Engineer: The target is a DUF1758 domain-containing protein from Trichonephila clavata, possibly just one domain of it: MESLRSWKLKRVGLRTSFMKTANVLKAELANVGFSVELVHEKFTKLQSVYSDIKILDEKILDLLAEVGKALESDIANEIENREVYSDDFITLSRQVSERLRISEEMDVEIKLNQGSSVSRDGIKQYRLLKIELKKFDGELINWLPF

The starting antibody Fv, numbered sequentially along each chain, is: VH: QVQLQQSGPELVRPGASVKMSCKASGYSFTFYFIHWVKQRPGQALEWIGMILLDFGLKTLNQKFRGKATLNVDKSSNTAYMQLSSLTSEDSAVYYCARGDRYMDYWGQGTTLTVSS VL: DIQMTQSPASLSASVGETVTITCRASENVNNFLTWYQQKQGKSPQLLVYNADKLGEGVPSRFSGSGSGTQFSLKINSLQPEDFGGYFCQHSGSNPATFGGGTKLEVK

Predicted starting complex, target first:
Amino acid sequence: MESLRSWKLKRVGLRTSFMKTANVLKAELANVGFSVELVHEKFTKLQSVYSDIKILDEKILDLLAEVGKALESDIANEIENREVYSDDFITLSRQVSERLRISEEMDVEIKLNQGSSVSRDGIKQYRLLKIELKKFDGELINWLPF
Amino acid sequence: QVQLQQSGPELVRPGASVKMSCKASGYSFTFYFIHWVKQRPGQALEWIGMILLDFGLKTLNQKFRGKATLNVDKSSNTAYMQLSSLTSEDSAVYYCARGDRYMDYWGQGTTLTVSS
Amino acid sequence: DIQMTQSPASLSASVGETVTITCRASENVNNFLTWYQQKQGKSPQLLVYNADKLGEGVPSRFSGSGSGTQFSLKINSLQPEDFGGYFCQHSGSNPATFGGGTKLEVK
């Protein structure tokens, strides 16, 4: 019981950090001066904080199951409450992917019209961020409830 | 061919609201920002804001908070801008434009005249 | 907000001349500087993006240069269709802002 309260309190702190990072990332995605490097930095931080939240989510759920007096409704409520953050992370990951695709299409369309190759720096930053998005997709699928 | 077709001219009284449209066509999807720009004679153009046709990504120039509202209808590939509490200072040509960091295609403009 | 100072505000030139228009940003905008042309009664059209890249279908007599805070648009061997308005725009941060414009007139 003391461990459960302590872990829940730590999770509140991590969830607050998640929301602050998400808000900064949302603002940068809507910045006309959009920086792929800054988006990559903030998305990487968001993934790290979210991963830490998932670790605590698992420990809290396991403890609830071990108490032996936990109701099915307590477990269902725990799962529902965590879905708010997983849904936000999924939405934000899609927004990052959409923003990167716009940037790539603008570069490819204009380069083809001028007869030159696509910018290597733009492709490199886009590729790095795509790799991070793929890591998230794999992790999220492994942790989603049935 | 990419086209942005804007709604026709508006003549309105002070204190009213107006809603302008920008219908996109000639590109595969609504995956570009739509920017809105104000042009008054003898003044620099002013960036109002931008919206991705996914409602999750939009921003306004702080100068236009409380004045402009940006929306989109994905089913018709149409972006909307509403201007409220109109004054003579809102009389201008308003453009929509497609792009990201820069605007590669512009609509023909909507002329707004606010007159008593 | 980053202010764009564009000069000259007005410029007279003859067909065949070479002209240069400048923009200064109040803060570093890297290479996120765009040039547009706007003819009387028409919407703007893209000329140059990322300081020095030509837009689709833009003649090679147009060229952009600069980075950081100092930018130029050069038009070599002016043609009759080049007379009109020219604007710079930064996209280094929100809000994007425009230069005051240059009216290029035939002499």

Analyst: All structures and binding effects here are computed predictions, not measurements.

Engineer: What does heavy F31R in CDR-H1 do?

Analyst: The modelled interface improves, making this the running best. Phenylalanine only packed against target R101; arginine keeps that contact and adds a hydrogen bond from its own backbone. Two positive charges now sit close together, a cost that nearby target E98 and E105 may offset.

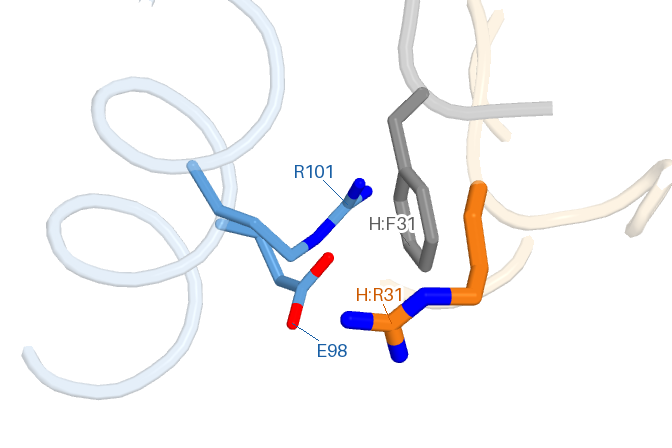
Heavy F31R near target E98 and R101, with the old side chain gray, the new orange and the target blue. Each close-up shows one of several predicted models, with close polar atoms joined by dashes; the text goes by what most predictions agree on, which may be fewer bonds.

Engineer: What about heavy D100G + heavy D104I + light Y49N?

Analyst: The modelled interface deteriorates. Glycine in CDR-H3 gives up the salt bridge to target R99 and hydrogen bond to S103, plausibly the main cost, though the mutations aren't separated. Heavy I104 still packs on target M106, while light position 49 loses a faint contact with target D107.

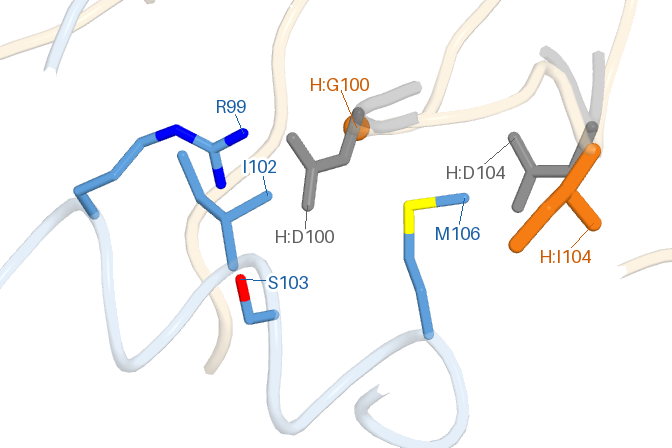
Heavy D100G + heavy D104I with target R99, I102, S103 and M106.

Engineer: And heavy R31Y + light F32Y + light N94V?

Analyst: The modelled interface deteriorates sharply, with no reliable pose to inspect. Light N94 in CDR-L3 had hydrogen-bonded to the target's A30–V32 loop. Valine's side chain cannot make such bonds, but the other mutations may contribute too.

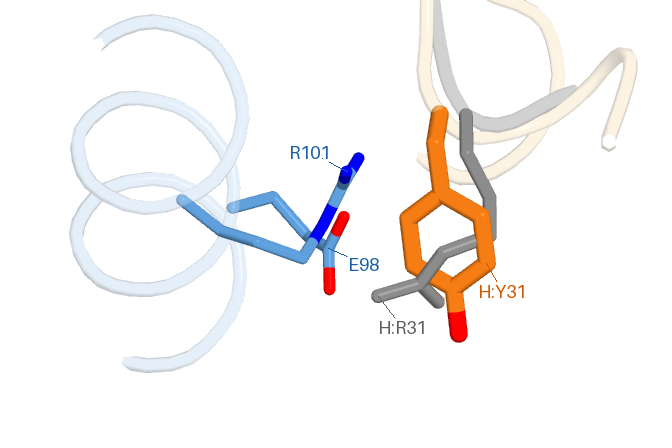
Heavy R31Y, overlaid on the earlier pose, near target E98 and R101.

Engineer: How does heavy Y32E + heavy F55L + heavy D104N fare?

Analyst: The modelled interface deteriorates, and the pose moves. Heavy Y32 loses its hydrogen bond to target E105 and packing on M106; glutamate may be repelled by that acidic neighbor. Heavy L55 keeps a backbone bond to target Q95, while heavy N104 only grazes target M106.

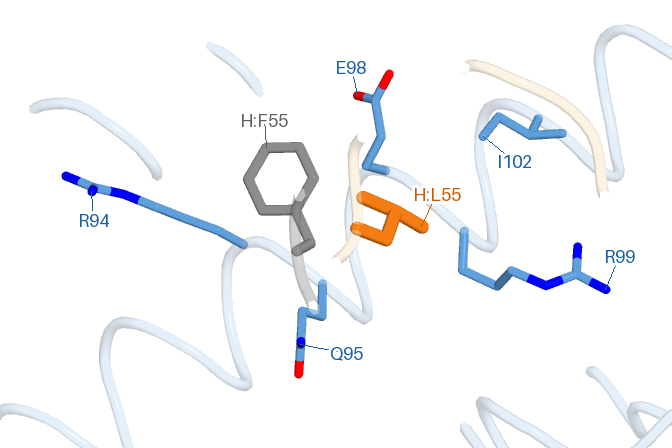
Heavy F55L with target R94, Q95, E98 and R99.

Engineer: What happens with heavy F29S + heavy R31Y + light F32Y?

Analyst: There is a large deterioration in the modelled interface. Heavy Y31 lies against target E98 and R101 but lacks the backbone bond. Neither heavy S29 nor light Y32 holds a target contact. Serine might undermine CDR-H1, since position 29 usually faces inward.

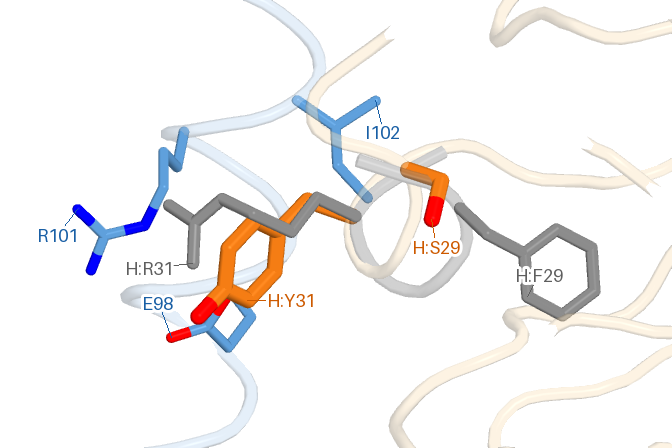
Heavy R31Y + heavy F29S near target E98, R101 and I102, with the old binder overlaid on the new pose.

Engineer: Next, heavy R31N + heavy R101N + light N28D?

Analyst: The modelled interface deteriorates badly, and the pose is too uncertain to read. Heavy R101 had bonded to the backbone of target F34 and packed on F34 and V108. Asparagine may be too short for that, though heavy R31 disappears too. Light N28 had no stable contact.

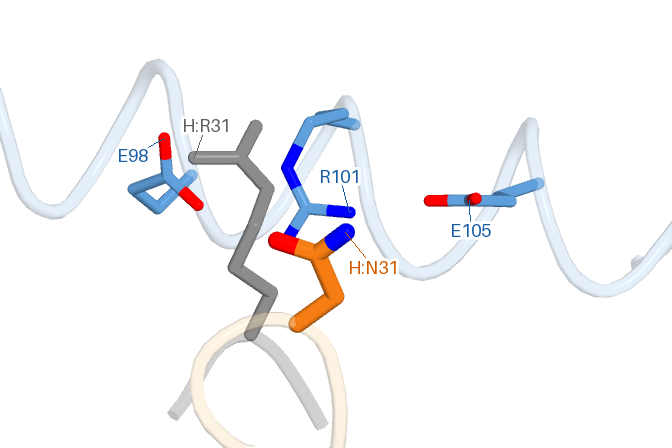
Heavy R31N, overlaid on the earlier pose, near target E98, R101 and E105.

Engineer: What of heavy R31K + heavy G56T + heavy Y102F?

Analyst: This candidate's modelled interface deteriorates. Lysine gains a salt bridge to target E98 but drops the backbone bond to target R101. Heavy F102, lacking a hydroxyl, loses the bond to target M106's backbone, and heavy T56 stays clear of the target. The lost bonds may outweigh the gains.

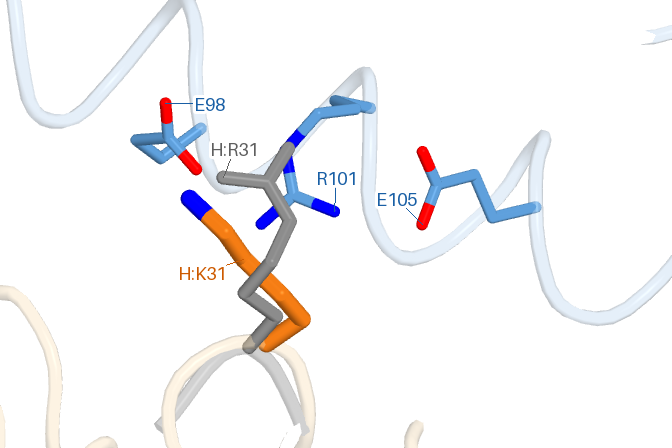
Heavy R31K near target E98, R101 and E105, with the old binder overlaid on the new pose.

Engineer: And heavy D104P alone?

Analyst: The modelled interface deteriorates. Both residues pack on target M106, so contacts don't explain it. Aspartate may help shape the base of CDR-H3.

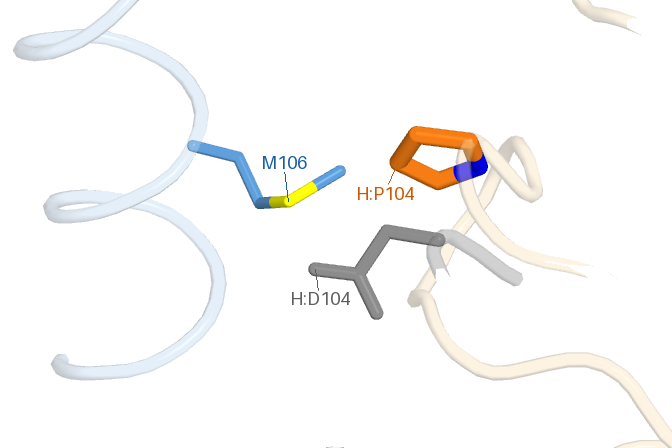
Heavy D104P beside target M106.

Engineer: How about heavy Y102M?

Analyst: Here the modelled interface deteriorates. Methionine still packs on target M106 and trades V108 for I110, but loses the hydrogen bond to M106's backbone. Phenylalanine lost it too, suggesting that hydrophobic packing alone isn't enough.

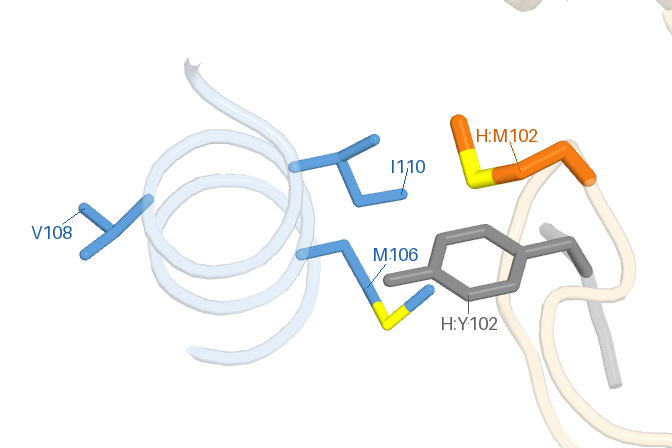
Heavy Y102M with target M106, V108 and I110.

Engineer: What does heavy F29I do?

Analyst: It improves the modelled interface and joins heavy F31R in the running best. Neither residue has a steady target contact, so the effect is presumably indirect. Elsewhere, light K53 gains packing and a salt bridge with target E109, though the connection is unclear.

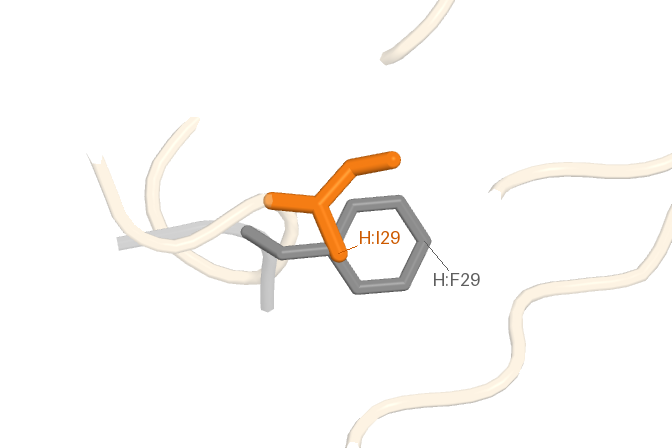
Heavy F29I, with no target residue close enough to draw.

Engineer: And heavy D100N?

Analyst: The modelled interface holds level, so aspartate stays. Asparagine replaces the salt bridge with hydrogen bonds to target R99 and S103, and still packs on I102. Polar bonding apparently suffices without the charge.

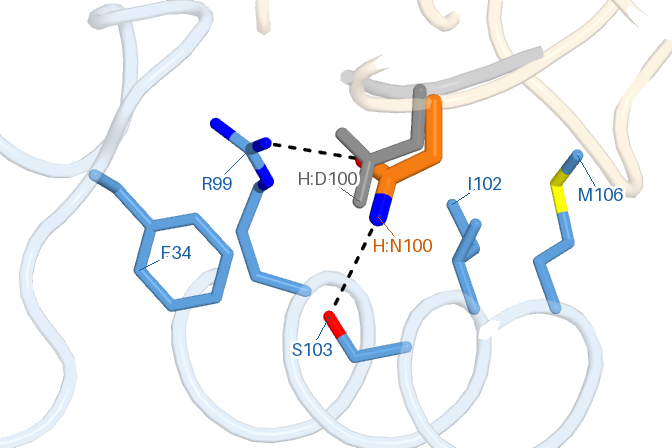
Heavy D100N with target R99, I102 and S103.

Engineer: What about heavy L57I in CDR-H2?

Analyst: The modelled interface is essentially unchanged, and the running best stands. Isoleucine, similarly hydrophobic, keeps target Q95 and R99 and exchanges L29 for A30.

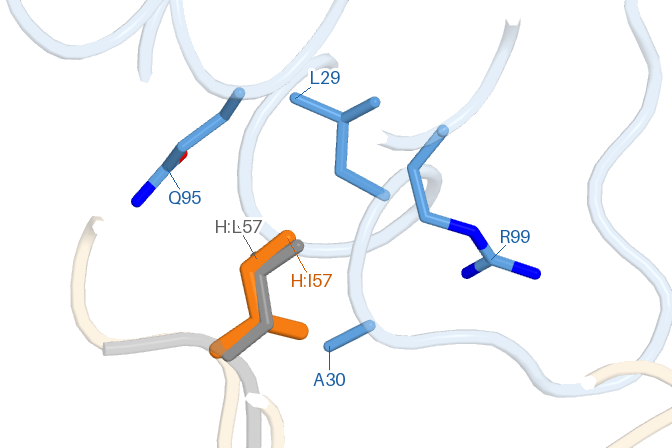
Heavy L57I with target L29, A30, Q95 and R99.

Engineer: And light K53Y in CDR-L2?

Analyst: It leaves the modelled interface about even and isn't kept. The salt bridge to target E109 goes, while light Y53 and light Y49 pack on target V108, perhaps compensating.

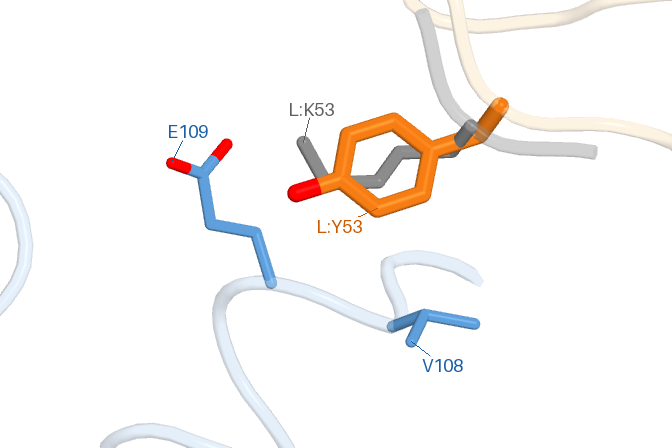
Light K53Y with target V108 and E109.

Engineer: How does heavy L57N fare?

Analyst: The modelled interface comes out much the same, so leucine remains. Asparagine loses the packing on target L29, Q95 and R99, and heavy L52 slips off target I102. Those contacts seem to contribute little.

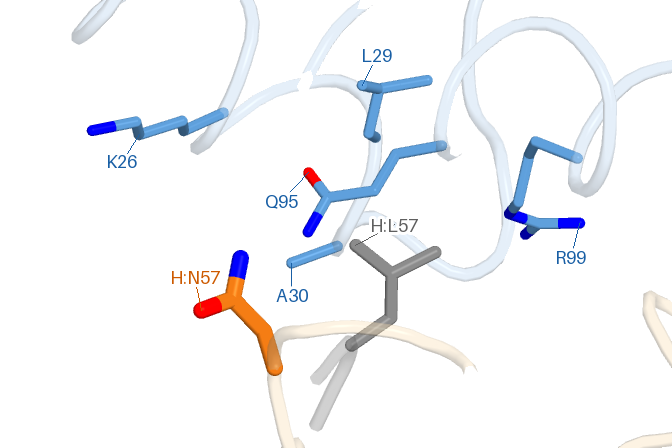
Heavy L57N near target L29, A30, Q95 and R99.

Engineer: What about heavy L52Q + heavy Y102N + light G92E?

Analyst: The modelled interface deteriorates steeply. Light E92 gains a salt bridge and backbone bond to target K111, and heavy Q52 still packs on target I102. But heavy N102 loses both bond and packing at target M106, and heavy R101 stops packing on target F34. Losing the tyrosine is a plausible cause, though not isolated here.

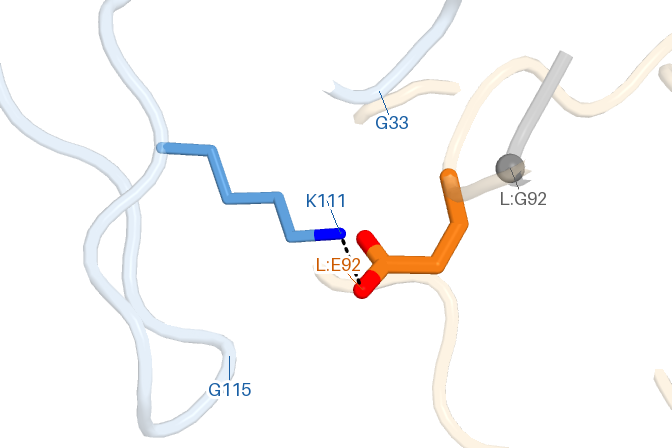
Light G92E with target G33, K111 and G115.

Engineer: And heavy F55H + heavy L57I + light G92K?

Analyst: The modelled interface improves, and all three enter the running best. Histidine only brushes target Q95, where phenylalanine had a backbone bond and packed on R94, Q95 and E98. Heavy I57 adds target A30 to leucine's contacts, and light K92 grazes target N31 and G33. These contacts don't explain the gain. Heavy L57I was neutral alone, which points to the other mutations or the combination.

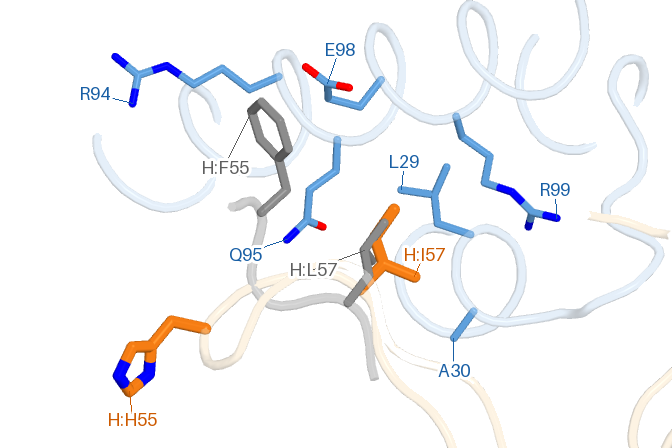
Heavy L57I + heavy F55H with target L29, A30, R94, Q95, E98 and R99.

Engineer: Which design is best overall?

Analyst: That last candidate, carrying heavy F29I + heavy F31R + heavy F55H + heavy L57I + light G92K. Its modelled interface is confidently predicted and greatly improved over the start.

Its sequence is: VH: QVQLQQSGPELVRPGASVKMSCKASGYSITRYFIHWVKQRPGQALEWIGMILLDHGIKTLNQKFRGKATLNVDKSSNTAYMQLSSLTSEDSAVYYCARGDRYMDYWGQGTTLTVSS VL: DIQMTQSPASLSASVGETVTITCRASENVNNFLTWYQQKQGKSPQLLVYNADKLGEGVPSRFSGSGSGTQFSLKINSLQPEDFGGYFCQHSKSNPATFGGGTKLEVK

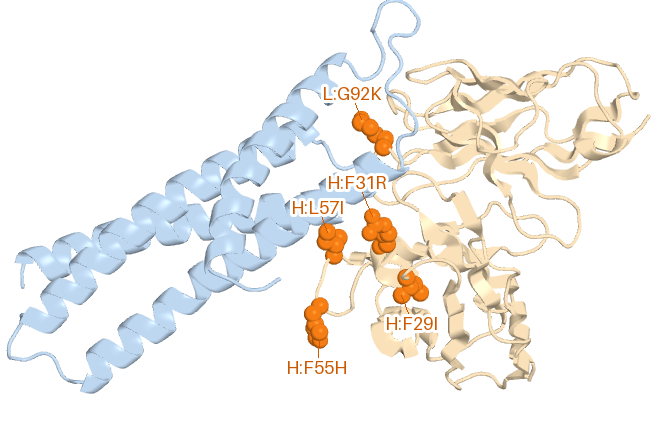
The final complex, with the target pale blue, the binder pale orange and side chains differing from the start as orange spheres.

Engineer: What does this target want from a binder?

Analyst: The predictions favor gripping both its R99–M106 helix and the backbone around A30–F34. Along the helix, they favor arginine at heavy 31, which ends up salt-bridged to target E105, and tyrosines at heavy 32 and 102 that combine hydrogen bonding with packing on target M106. Heavy 100 suits aspartate or asparagine facing target R99, while heavy F33 and L52 cover target I102.

At the loop, light S91, light N94 and heavy R101 hydrogen-bond to the target's backbone, and heavy M50 packs on target A30 and V32. Isoleucine is favored at heavy 29, away from the target, while heavy 57 and light 53 tolerate the substitutions tried.

The predictions disfavor proline at heavy 104 and methionine at heavy 102. Less certainly, because the mutations came in groups, they argue against removing the hydrogen-bonding side chains at heavy 32, 100 and 101 or light 94, and against giving up the bond to target M106's backbone for a new salt bridge elsewhere.